The target is a DUF1871 domain-containing protein from Peribacillus loiseleuriae, possibly just one domain of it. Its binding site is mostly helical, with some loop residues, and mixes hydrophobic and acidic side chains. The binder is a nanobody, numbered sequentially along its chain rather than by an antibody scheme.

Target sequence: MNTQQVNMAMAEVLRSWDPFQEGEDFYGPEIADVLLAIRDIENSSELASKIQGIYEFSFEHQLAFNDCLKIAEQLRSIKGNESCTL

Starting nanobody: QVQLQESGGGLVQAGGSLRLSCTTSGLTSDIRVVSWFRQAPGEEREFVGAIGIIVDFLYYADSVKGRFTISRDNAKNTFYLQMNSLKTEDTAVYYCAASFHRRRKSGEENAYWGQGTQVTVSS

Nothing here is measured in a lab: every structure is a prediction, and every effect is judged from the computed interface. Each step modifies the running best, initially the starting nanobody, and is compared with it.

The first step combines Asp56Ser in CDR2 with Gly107Asp in CDR3, and predicted affinity is higher. The binder's Asp56 hydrogen-bonds through its backbone to target Asn7, whereas serine only brushes target Gln4 and Asn7. Position 107 makes no lasting contact either way. The contacts do not explain the gain, but both substitutions are carried forward.

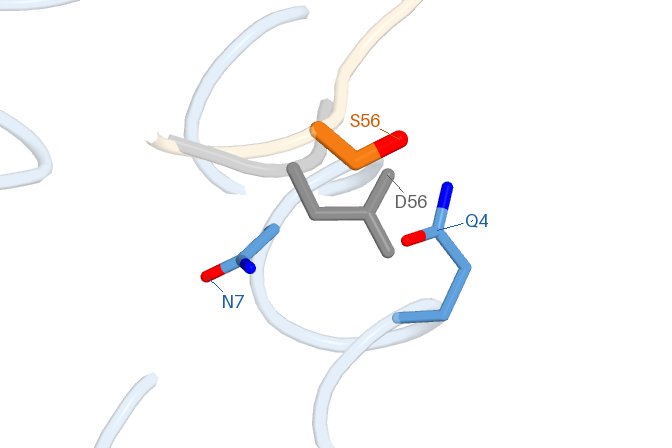
Asp56Ser beside target Gln4 and Asn7, with the old side chain in gray, the new one in orange and target residues in blue. Throughout, dashed lines are the polar contacts of just the one model drawn; the text counts only contacts that most of the models share.

With Arg32Tyr in CDR1, computed binding drops sharply. Tyrosine still rests against target Ala32 and Leu36, but it cannot keep arginine's salt bridge to target Asp33, and the binder's His101 stops packing on that aspartate. A rigid, neutral ring probably fits poorly here.

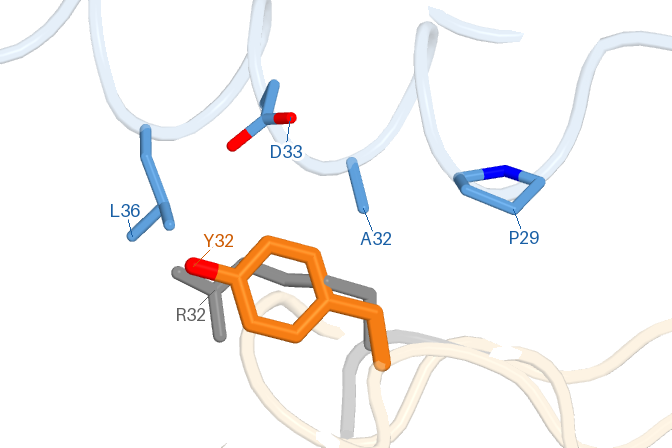
Arg32Tyr with target Pro29, Ala32, Asp33 and Leu36.

Next come His101Gly and Lys105Arg in CDR3, and the modelled interaction gets weaker. Glycine gives up histidine's hydrogen bond and packing with target Asp33. Arginine keeps lysine's charge yet only grazes target Glu60, losing a salt bridge to target Glu22, a backbone hydrogen bond with Ser58 and packing on Phe59. Either set of losses could be responsible.

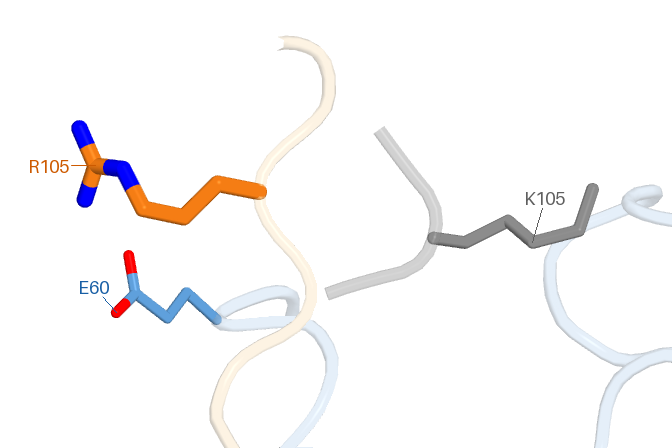
Lys105Arg near target Glu60, with the old binder laid onto the new pose.

Phe57Asp in CDR2 with Ser99Gly in CDR3 underperforms heavily in silico, and no reliable complex emerges. The binder's Phe57 normally sits on a hydrophobic patch formed by target Ala11, Ile31, Ala32 and Leu35, where a carboxylate would likely be costly to bury. Glycine also removes the serine side chain that leans on target Pro29.

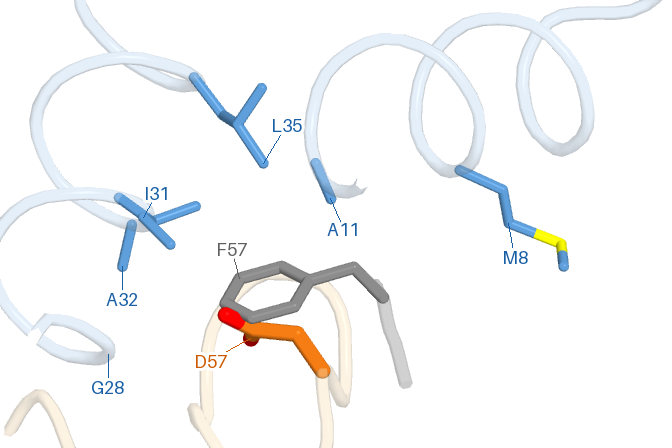
Phe57Asp with target Ala11, Ile31, Ala32 and Leu35.

Leu58Met and Tyr59Lys, both in CDR2, are predicted to impair binding severely, leaving the nanobody's placement uncertain. In the running best, Leu58 contacts target Met8, while Tyr59 lies against target Arg15 and Ile31 and hydrogen-bonds to the backbone of target Gly28. Trading that ring for a positive charge near an arginine looks the harsher change, though this step cannot separate the two.

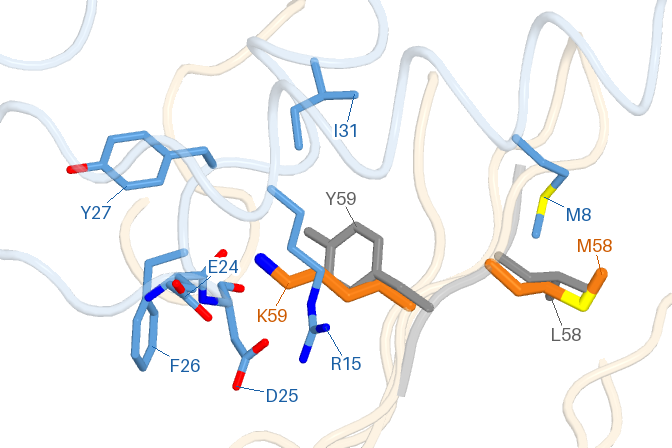
Leu58Met and Tyr59Lys near target Met8, Arg15 and Ile31, with the variant laid onto the earlier design's pose.

Pairing His101Arg with Arg103Asn in CDR3 gives lower predicted affinity. The new Arg101 forms a salt bridge with target Asp33 and reaches target Ile54. Asn103, however, contacts target Glu60 in place of arginine's network: a salt bridge to target Glu30, packing on Pro29 and hydrogen bonds with Phe26 and Ser58. A salt bridge gained at one position apparently need not repay losses at another.

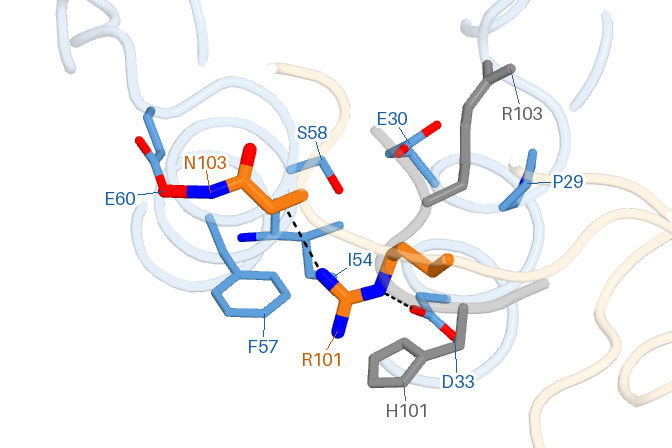
His101Arg and Arg103Asn with target Pro29, Glu30, Asp33 and Glu60, the old binder laid onto the new pose.

Arg32Gly in CDR1 together with Ile54Leu in CDR2 outperforms the running best in silico. Glycine forfeits the salt bridge to target Asp33, and leucine only skims target Leu36 and Arg39, where isoleucine packs on Leu36. Meanwhile, the binder's Ser56 gains hydrogen bonds to target Gln4 and Asn7, so the loops may be settling into a better fit. Both substitutions stay. Since the salt bridge is dispensable here, tyrosine's earlier cost may owe more to shape than to charge.

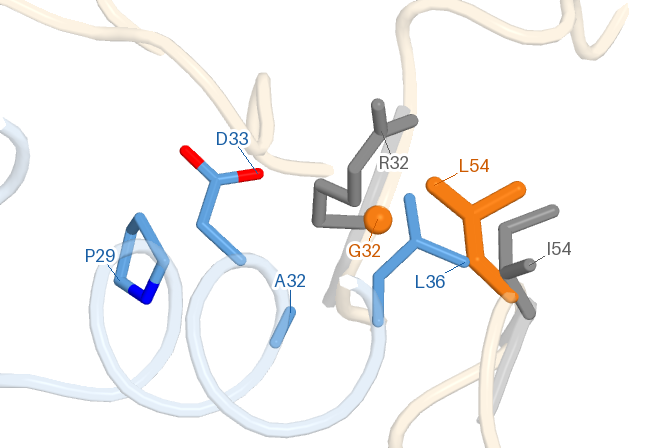
Arg32Gly and Ile54Leu with target Pro29, Ala32, Asp33 and Leu36.

The step to Phe57Lys and His101Asn makes the modelled interaction much weaker, with no dependable binding arrangement. Lysine offers a charge to the hydrophobic patch around target Ala11 and Leu35, and asparagine replaces the ring that engages target Asp33. Both changes plausibly contribute.

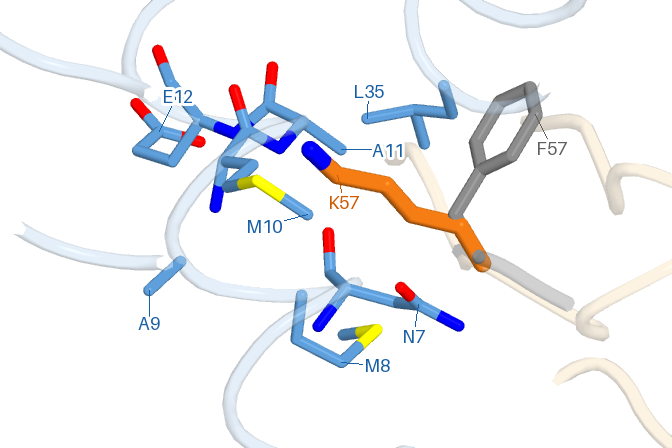
Phe57Lys near target Met8, Ala11 and Leu35, with the variant laid onto the earlier design's pose.

For Gly32Ile with Arg103Phe, predicted affinity is far lower. Isoleucine adds packing on target Pro29 and Ala32, but phenylalanine makes only glancing contact with target Phe57 and Ser58. Arginine's hydrogen bonds and its salt bridge to target Glu30 disappear, probably outweighing any new packing.

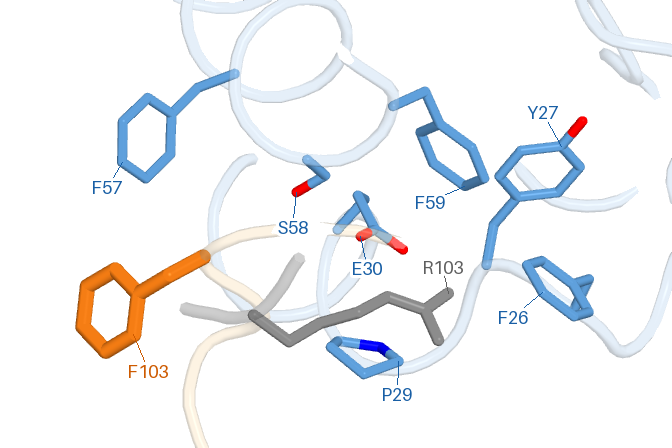
Arg103Phe with target Phe26, Pro29, Glu30, Phe57 and Ser58.

Leu54Val alone sends computed binding down. Both side chains touch target Leu36 and Arg39 only lightly, so direct contacts explain little. The binder does lose hydrogen bonds from Ser56 to target Gln4 and from framework Tyr60 to target Arg15, suggesting that position 54 influences how CDR2 sits.

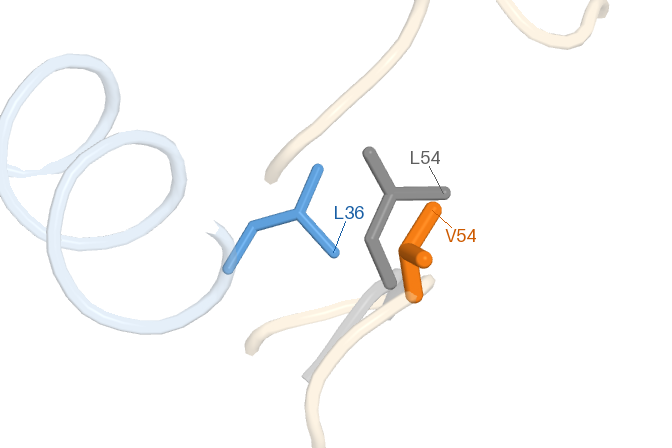
Leu54Val beside target Leu36.

Phe57Trp combined with Arg103Met is predicted to impair binding greatly, and the complex cannot be modelled with confidence. Tryptophan may be too large for the spot between target Ala11, Ile31 and Leu35. Methionine is long like arginine but cannot form a salt bridge with target Glu30, so size at position 57 is only one possible cause.

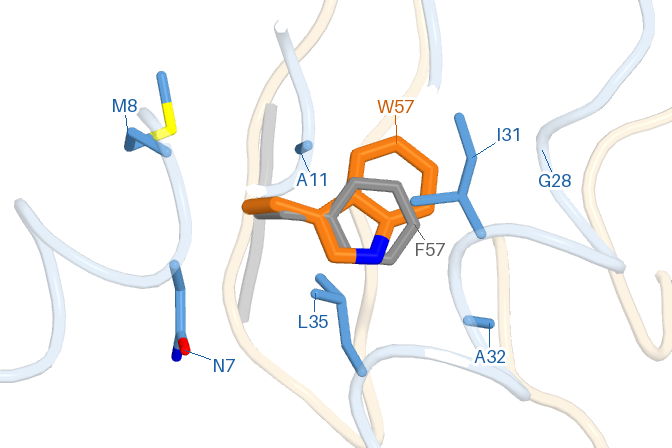
Phe57Trp near target Ala11, Ile31 and Leu35, with the variant laid onto the earlier design's pose.

When Leu58Asp joins Phe100Tyr in CDR3, computed binding falls steeply. The contacts hardly show why: position 58 still meets target Met8 and position 100 still grazes target Pro29, although the binder's Arg102 leaves target Phe57. A carboxylate against nonpolar methionine is a plausible penalty.

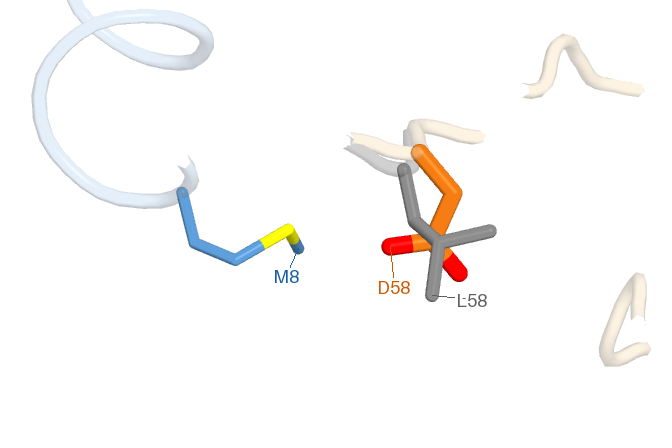
Leu58Asp beside target Met8.

Ser56Asn with Arg103His underperforms by a wide margin in silico, yielding no trustworthy placement. Asparagine replaces the serine that hydrogen-bonds to target Gln4. Histidine, shorter than arginine and mostly neutral, is unlikely to span target Phe26 and Glu30 in the same way.

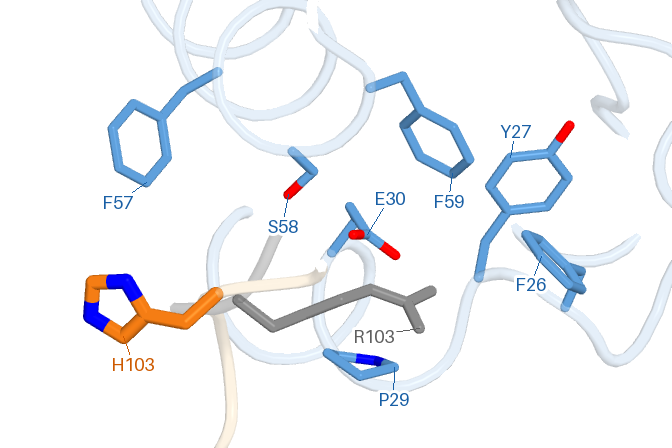
Arg103His with target Phe26, Pro29 and Glu30.

Under Leu58Pro and Arg103Asn, the modelled interaction weakens drastically and the binding geometry becomes uncertain. Asparagine again removes the charge facing target Glu30. Proline lacks a backbone NH and restricts the chain, so it may also distort CDR2 beside target Met8.

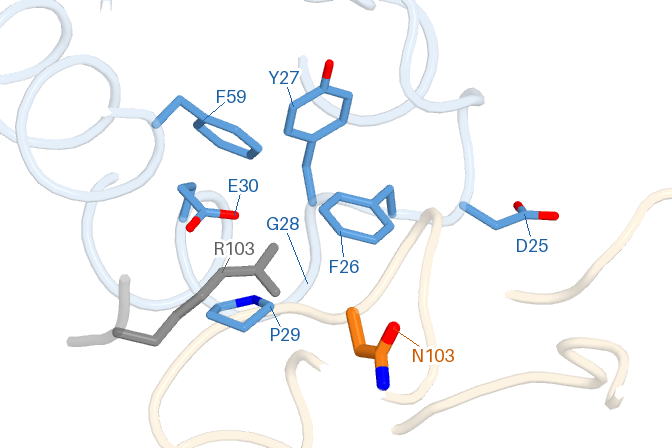
Arg103Asn near target Phe26, Pro29 and Glu30, with the variant laid onto the earlier design's pose.

Leu58Thr and Lys105Arg together lower predicted affinity. This time arginine keeps lysine's salt bridge to target Glu22 and its contacts with target Phe26, Ser58 and Phe59. The smaller threonine scarcely reaches target Met8, and the binder's Ser56 loses its bond to target Gln4. That points toward position 58, without clearing the arginine.

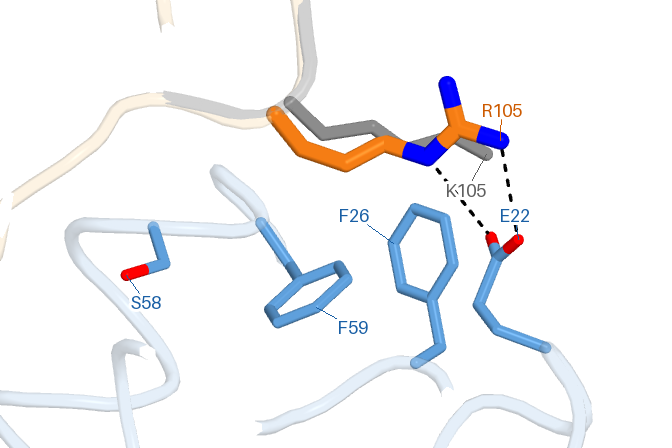
Lys105Arg with target Glu22, Phe26, Ser58 and Phe59.

Phe57Tyr accompanies Arg102Asn in CDR3, and computed binding goes down a long way. Tyrosine retains the hydrophobic contacts and even hydrogen-bonds to the backbone of target Gly28 and Ala32. Asn102 swaps arginine's packing on target Phe57 for a backbone hydrogen bond to target Asp33, while the binder's Val33, Ser56 and His101 lose contacts. Added hydrogen bonds evidently do not guarantee a better predicted fit.

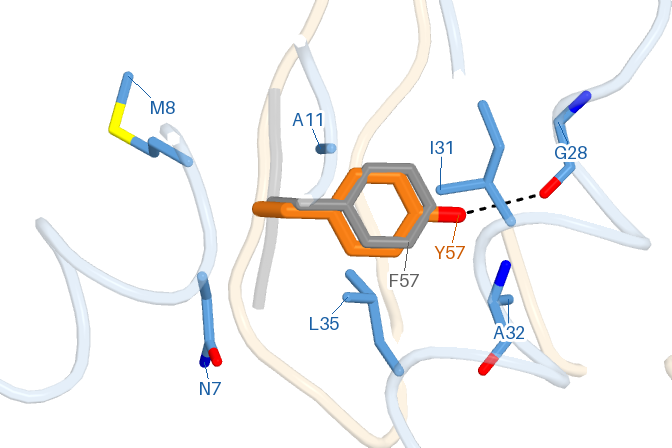
Phe57Tyr with target Ala11, Gly28, Ile31, Ala32 and Leu35.

Ser56Asp with His101Asn leaves predicted affinity much lower. The restored aspartate keeps the backbone hydrogen bond to target Asn7 but loses serine's bond to target Gln4. Asparagine sits loosely near target Asp33, without histidine's hydrogen bond or packing. Both loops give something up, so the cost may be shared.

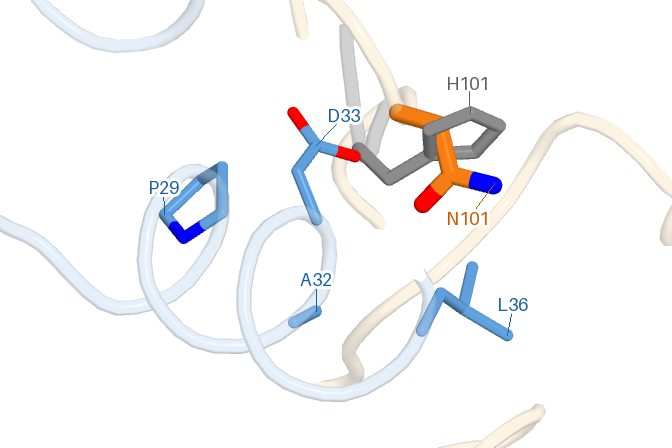
His101Asn with target Pro29, Ala32, Asp33 and Leu36.

Leu58Trp on its own is predicted to improve binding and is kept. Where leucine covers only target Met8, the broad indole ring also packs on target Gln4. The binder's Tyr59 gains a hydrogen bond to the backbone of target Asp25, though framework Asp62 loses a salt bridge to target Arg15. The extra nonpolar surface is the likely benefit, consistent with the weaker predictions for variants carrying smaller residues here.

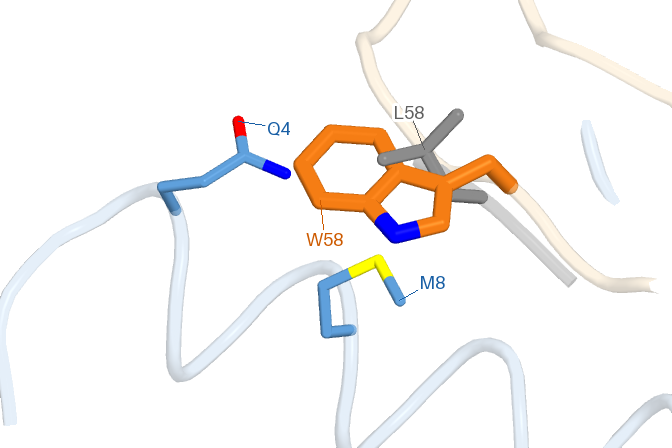
Leu58Trp with target Gln4 and Met8.

The best design overall carries Arg32Gly, Ile54Leu, Asp56Ser, Leu58Trp and Gly107Asp. It far outperforms the starting nanobody in silico, and its interface is modelled with confidence.

Final nanobody: QVQLQESGGGLVQAGGSLRLSCTTSGLTSDIGVVSWFRQAPGEEREFVGAIGILVSFWYYADSVKGRFTISRDNAKNTFYLQMNSLKTEDTAVYYCAASFHRRRKSDEENAYWGQGTQVTVSS

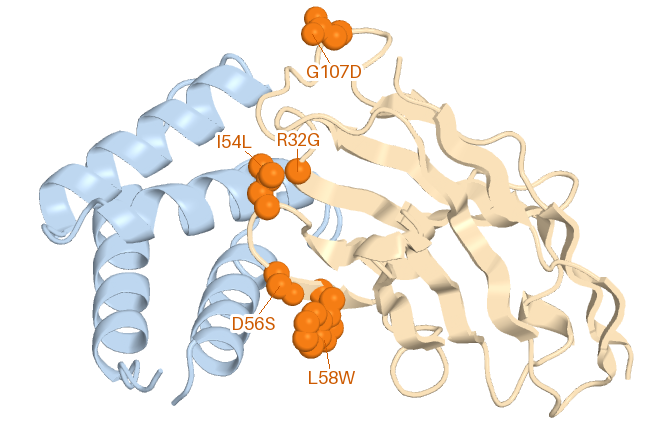
The whole final complex, with the target in pale blue, the binder in pale orange and side chains that differ from the start as orange spheres.

Against this target, the predictions favor a largely hydrophobic CDR2 and a positively charged CDR3. In CDR2, Phe57 covers target Ala11, Ile31, Ala32 and Leu35, and Trp58 covers target Gln4 and Met8. The binder's Tyr59 supplies both a ring against target Arg15 and a hydroxyl for backbone hydrogen bonds. Leucine is preferred to valine at binder position 54, and the favored designs have small residues at 32 and 56.

In CDR3, the modelled interface rests on His101 at target Asp33, Arg103 at target Glu30 and Lys105 at target Glu22, with Arg102 and Arg104 lying against target Phe57. The predictions argue against tyrosine at binder position 32, charges at 57 to 59, and any loss of the arginine at 103. Every variant that replaces the binder's Phe57, His101 or Arg103 does worse in silico, though always with a second substitution, so their individual importance remains an inference.